# Substitutions in a helical minibinder against the UPF0102 protein Cva_00563

The target is Cva_00563, a UPF0102 protein from Alphaproteobacteria; the sequence used here may be a single domain of it. The site lies along a helix that mixes basic and hydrophobic side chains, next to a tryptophan on a strand. The binder has 66 residues and meets this site with two helices.

Target sequence: MTPYKKGRWAEKRAIVILRLKGYKILAERFKTPVGEIDVIASKRKQLVFVEVKNRPSLSEALDSLSLLQRKRIVQAAKMYLAKHPRWITGEIRFDVIAFWPWRWQHLQNAWNEI

Starting binder sequence: MEEEKEEFKVELATSIGRKALRKIRRAARRSGSIDPSALINAAIDIALEILGILEELLEAAEEEQQ

Backbone model:
Amino acid sequence: MTPYKKGRWAEKRAIVILRLKGYKILAERFKTPVGEIDVIASKRKQLVFVEVKNRPSLSEALDSLSLLQRKRIVQAAKMYLAKHPRWITGEIRFDVIAFWPWRWQHLQNAWNEI
Amino acid sequence: MEEEKEEFKVELATSIGRKALRKIRRAARRSGSIDPSALINAAIDIALEILGILEELLEAAEEEQQ
């Protein structure tokens, strides 16, 4: 039996990782008509949009982050910023937290929007 | 209610990880040579292990109530 199948296994673990690194969780599963973001977090002046991947390997997790998915995440991030304009002058970052059997990695600045 | 149980597990695992990190940092201060990011990763690994254990224990307890 694989306990990682219960509920939102990867998202829960990503939240633990982020909290221990000093981030505050601002939103989970932020959905918009143009895209969605798994976790939105902040630390100091940084606003971070996090995609959570759970795949059989790190390379498969990274390969699953298509150009289209990245664009949809950016569109959802723009909608979040429109609703929270205090972050417009802050640093914005797009991260991936990847899980694969017995391992995880937090990839900061996984792609550049700016 | 299920959301509250899940958040409790996450909060407990995180709290234990923070306590582990504080203890590890105190020990590292005396030695003076440990990479700070390695300390955080060690505390994360401890917290994730504990989260897995909590999930298993609560799953077993729910089965006994059935």

All structures and binding outcomes are computed, and none is measured. Each step places its substitutions, always binder residues, in the running best, the design ranked highest up to that point.

## The central contacts and the binder's periphery

Step 1 combines E7K, V10M and I44V, and the variant's predicted grip on the target loosens sharply. In the starting design, E7 forms a salt bridge with target R19, V10 rests on target K12 and I15, and I44 lies against target I17, L20, K21 and W104. The variant has no reliable bound structure. A positive charge beside an arginine and a smaller side chain in the hydrophobic patch are both plausible causes.

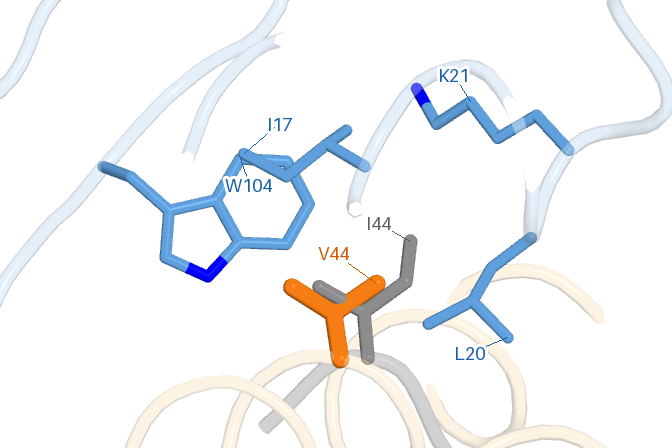
I44V beside target I17, L20, K21 and W104, with the old side chain gray, the new one orange and target residues blue. Each close-up shows one of several predicted models, with close polar atoms joined by dashes; only those that persist from model to model count as bonds in the text.

In step 2, M1V and L57E are predicted to benefit binding. Neither position makes a steady contact with the target before or after, so the contacts do not explain the gain. Both substitutions are carried forward.

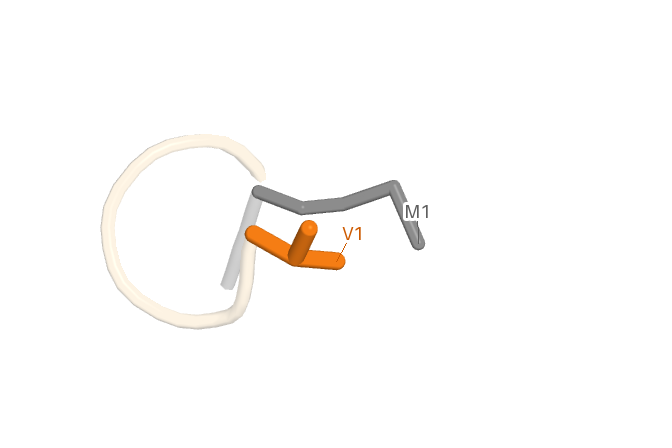
M1V, with no target residue near enough to be drawn.

## The surface facing target K12, R13 and L20

In step 3, predicted binding after R18M and L51F is far worse than that of the running best. M18 keeps the arginine's contact with target L20, and F51 keeps the leucine's contacts with target K12 and R13. Binder E55 gains contact with target W9, but it and binder E6 lose their salt bridges to target K12. The bulkier ring may disturb this charged arrangement.

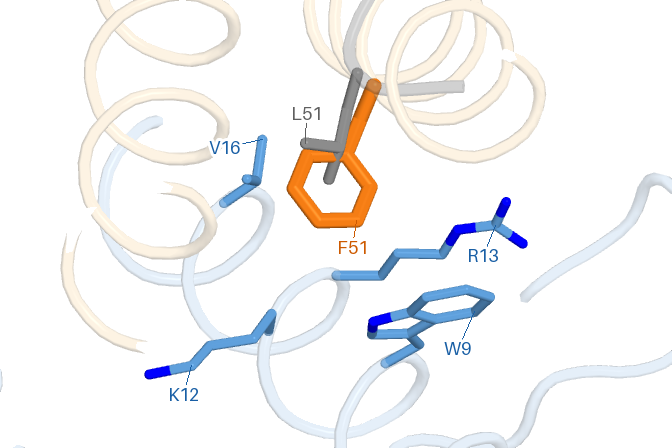
L51F among target W9, K12, R13 and V16.

In step 4, V10A, L39A and L51F appear strongly unfavorable to modelled binding. A10 only grazes target K12, which the valine packed against, and position 39 still has no steady target contact. F51 now meets target W9, K12 and V16. Binder E6 and E55 again lose their salt bridges to target K12, although binder E7 gains one. The repeat suggests that L51F fits these neighbors poorly, but neither step isolates it.

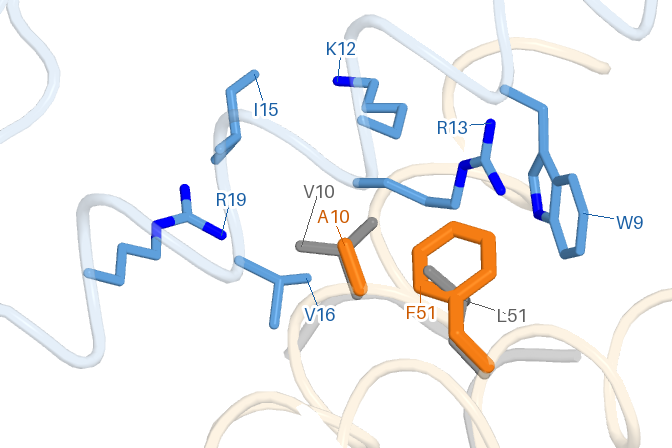
L51F and V10A with target W9, K12, R13, I15, V16 and R19.

Step 5 sets T14S and R18E against the running best, which holds the predicted advantage. T14 packs against target R19 and L20, whereas serine, lacking the methyl group, only brushes them. E18 still contacts target L20, and binder V10 picks up target I15. Thinner packing at position 14 may explain the decline, though the charge reversal could also contribute.

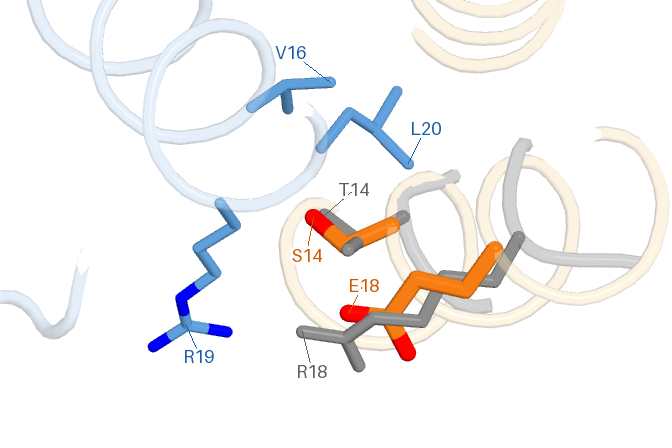
T14S and R18E near target V16, R19 and L20.

## The second helix and the hydrophobic patch

With V10N, L21F and I44V in place in step 6, predicted binding falls steeply. The variant cannot be placed on the target with confidence, so its contacts are unknown. It makes the side chain on target K12 polar, enlarges one that only skims target L20, and shortens I44. I44V also appears in step 1, which suggests, without proving, that valine fills the patch too little.

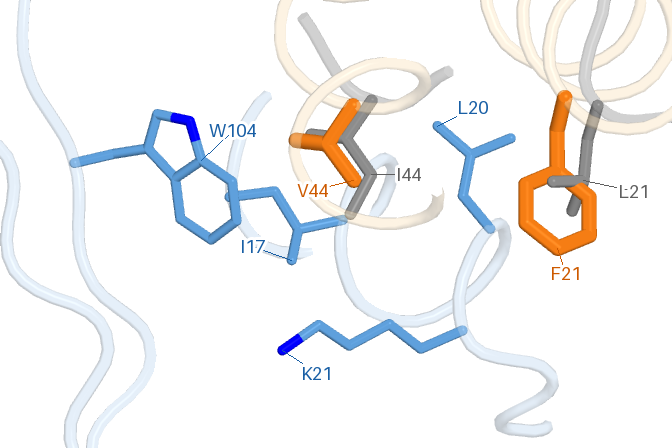
I44V and L21F beside target I17, L20, K21 and W104.

Step 7 introduces L48Y and E55W, and the computed grip becomes far looser. In the running best, L48 sits among target R13, V16, I17 and W104, while E55 pairs with target K12 and R13. No dependable pose emerges for the variant. Tyrosine may be too large for the leucine's enclosed place, and tryptophan cannot supply the glutamate's charge.

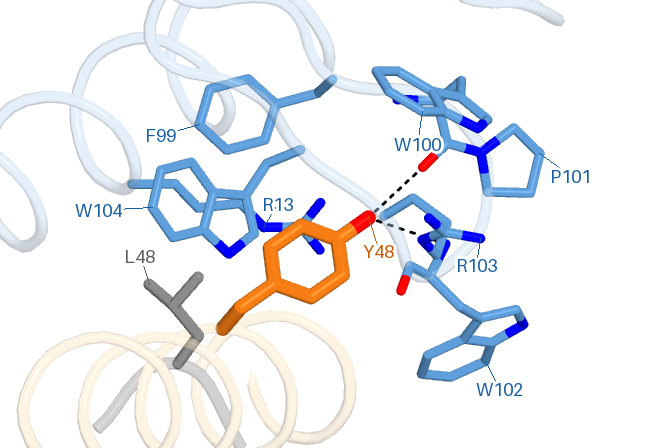
L48Y with target R13 and the stretch from F99 to W104.

In step 8, E3D and L51V are predicted to be highly detrimental, and the binding mode becomes uncertain. E3 has no steady target contact in the running best, whereas L51 lies against target K12 and R13. This makes L51V the likelier cause, as valine may not reach the nonpolar stems of those long side chains.

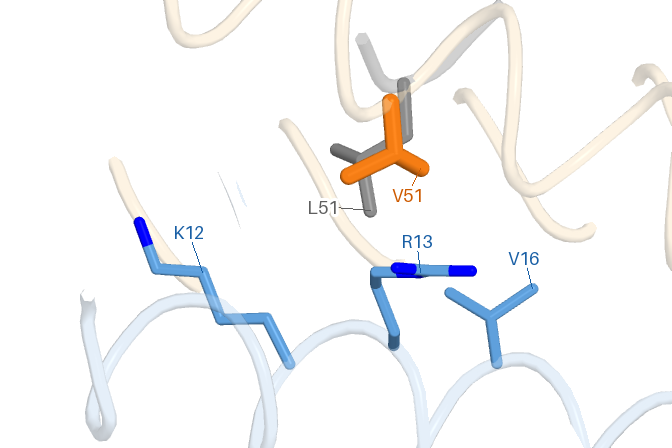
L51V near target K12, R13 and V16.

In step 9, modelled binding after I44M and D45I is much poorer than that of the running best, and no trustworthy complex results. Flexible methionine may fit the hydrophobic patch less snugly than branched isoleucine. In addition, D45 hydrogen-bonds to target W104, which an isoleucine side chain cannot do.

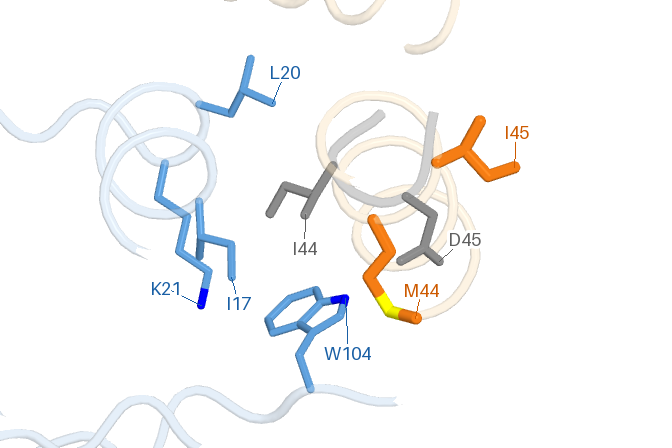
I44M and D45I, laid onto the earlier design's pose, with target I17, L20, K21 and W104.

In step 10, I40V and L51I seem very unfavorable to predicted binding, and the pose is again unresolved. I40 has only marginal contact with target L20 and K21, while L51 packs on target K12 and R13. Isoleucine matches leucine in size but, like valine, branches next to the backbone, a shape that may suit position 51 poorly.

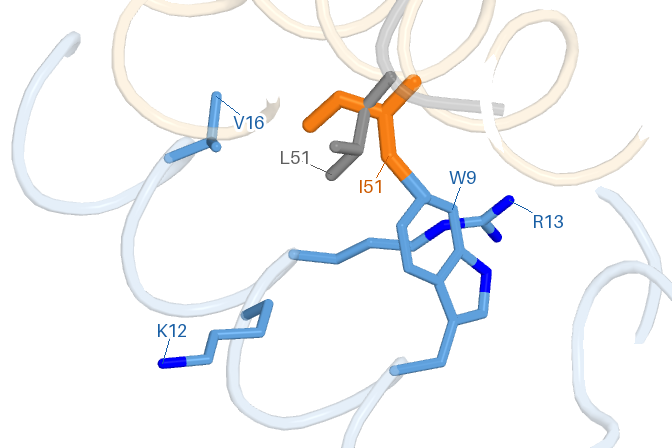
L51I among target W9, K12, R13 and V16.

Step 11 compares V10A and I44M with the running best, which keeps a large predicted advantage. The variant trims the side chain on target K12 and reshapes the one in the hydrophobic patch, and its placement is unreliable. Every variant altered at position 44 has lost a well-defined pose, which points to a preference for isoleucine.

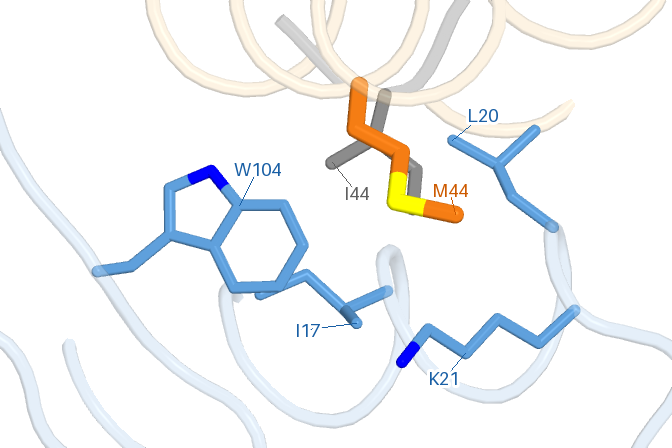
I44M beside target I17, L20, K21 and W104.

## The region around target W9

With E6M, V10A and D45N in place in step 12, predicted binding rises. M6 gives up the glutamate's salt bridge to target K12 but packs along target R8, W9 and K12. A10 still contacts target K12, and N45 preserves the hydrogen bond to target W104. Binder K9 and L51 also gain contact with target W9, and binder E7 takes over from E55 in pairing with target K12.

Broader coverage of the tryptophan plausibly drives the gain, although no substitution is isolated. V10A is evidently tolerated here, which adds to the suspicion on I44M in step 11. All three substitutions are carried forward.

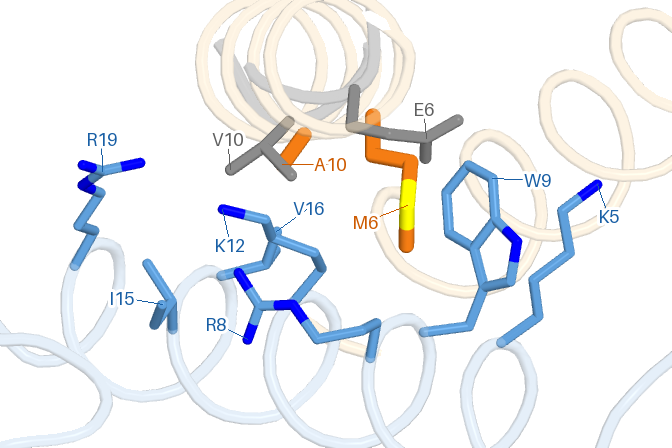
E6M and V10A with target K5, R8, W9, K12, I15, V16 and R19.

Step 13 adds E7D and K9V, and the predicted grip tightens. The shorter D7 keeps the salt bridge to target K12, loses that to target R19, and remains near the like-charged target E28. V9 packs on target W9 as the lysine did. Binder A10 and L51 lose contact with target K12, and binder E55 with target M1. The contacts offer no clear explanation, but removing a positive charge near a basic surface may help. Both substitutions are carried forward.

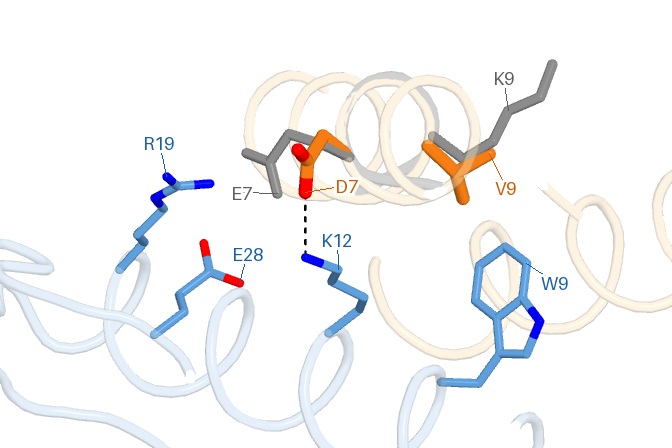
E7D and K9V with target W9, K12, R19 and E28.

In step 14, D35T, L51F and E55Q are predicted to be about neutral, and they are not kept. Position 35 lies in a loop without steady target contact. F51 adds target K12 and V16 to the leucine's contacts with target W9 and R13. Q55 stays on target W9 and replaces the salt bridge to target R13 with a hydrogen bond. Phenylalanine may be tolerated now because the salt bridges lost in steps 3 and 4 are already absent.

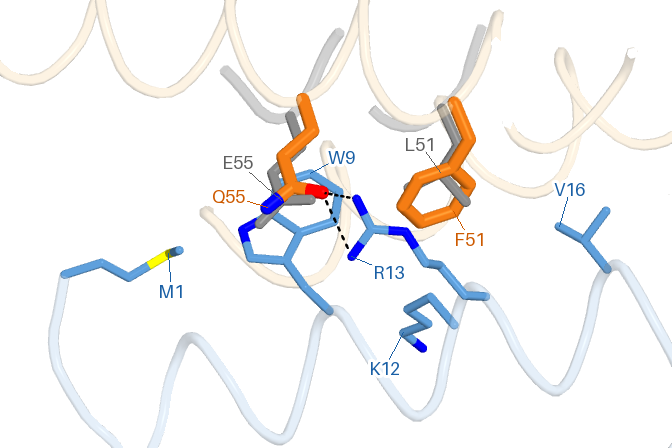
L51F and E55Q with target M1, W9, K12, R13 and V16.

## Along the target helix, from L20 to W9

In step 15, predicted binding after T14Y and A47Y is far below that of the running best, with no credible pose. T14 rests on target R19, and A47 lies just at the edge of contact with target V16 and L20. There is probably too little room here for one or both aromatic rings.

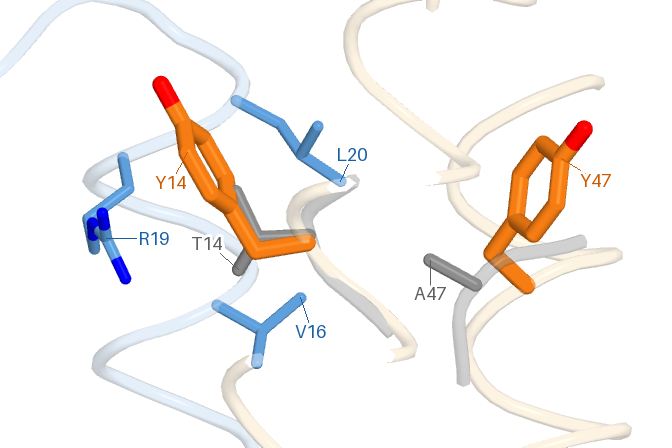
T14Y and A47Y near target V16, R19 and L20.

In step 16, G17K and E55N appear markedly unfavorable to computed binding, and the complex is poorly defined. Binder G17 lightly touches target L20, so lysine adds bulk and positive charge close to the target helix. E55 packs on target W9 and pairs with target R13. Since neutral glutamine is tolerated there in step 14, crowding at position 17 or asparagine's shorter reach seems likelier than loss of charge alone.

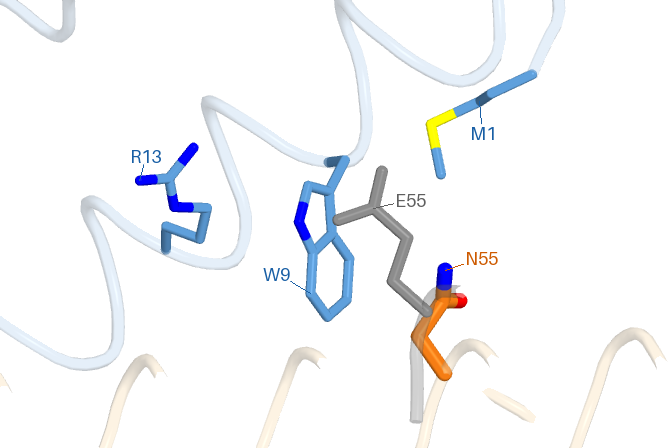
E55N near target M1, W9 and R13.

## The interface as a whole

The best design overall comes from step 13 and carries M1V, E6M, E7D, K9V, V10A, D45N and L57E. It has a confidently modelled interface and is predicted to bind far better than the starting design.

Final binder sequence: VEEEKMDFVAELATSIGRKALRKIRRAARRSGSIDPSALINAAINIALEILGILEEELEAAEEEQQ

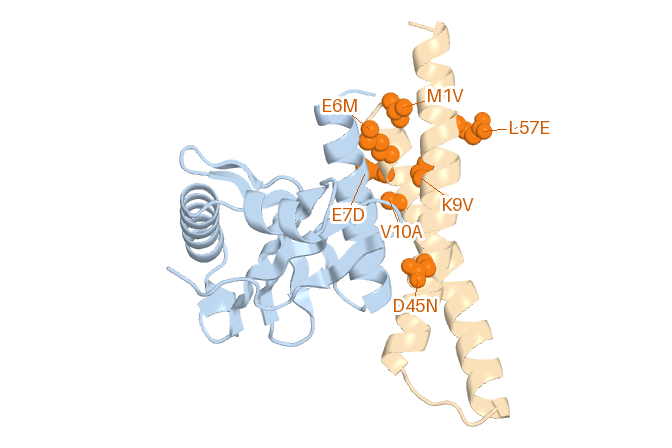
The final complex, with the target pale blue, the binder pale orange and side chains that differ from the start as orange spheres.

The predictions favor an aliphatic core, with binder I44 and L48 covering target V16, I17, L20, K21 and W104 between them. Beside it, position 45 suits a hydrogen-bond partner for target W104, either aspartate or asparagine. Target W9 is best covered by nonpolar side chains, here binder M6, V9 and L51, while binder T14 and R18 rest on target R19 and L20.

Acidic residues complement the basic rim. Binder E3 pairs with target R8 and K12, D7 with K12, E55 with R13, and E59 and E62 with K5. Individual salt bridges appear replaceable when packing or a hydrogen bond compensates.

The predictions argue against replacing I44, putting valine or isoleucine at position 51, or adding bulk at positions 14, 17, 47 and 48. They also disfavor new lysines facing this basic helix, and accept phenylalanine at position 51 only with suitable neighbors. Because substitutions always come in groups, each of these preferences is an inference.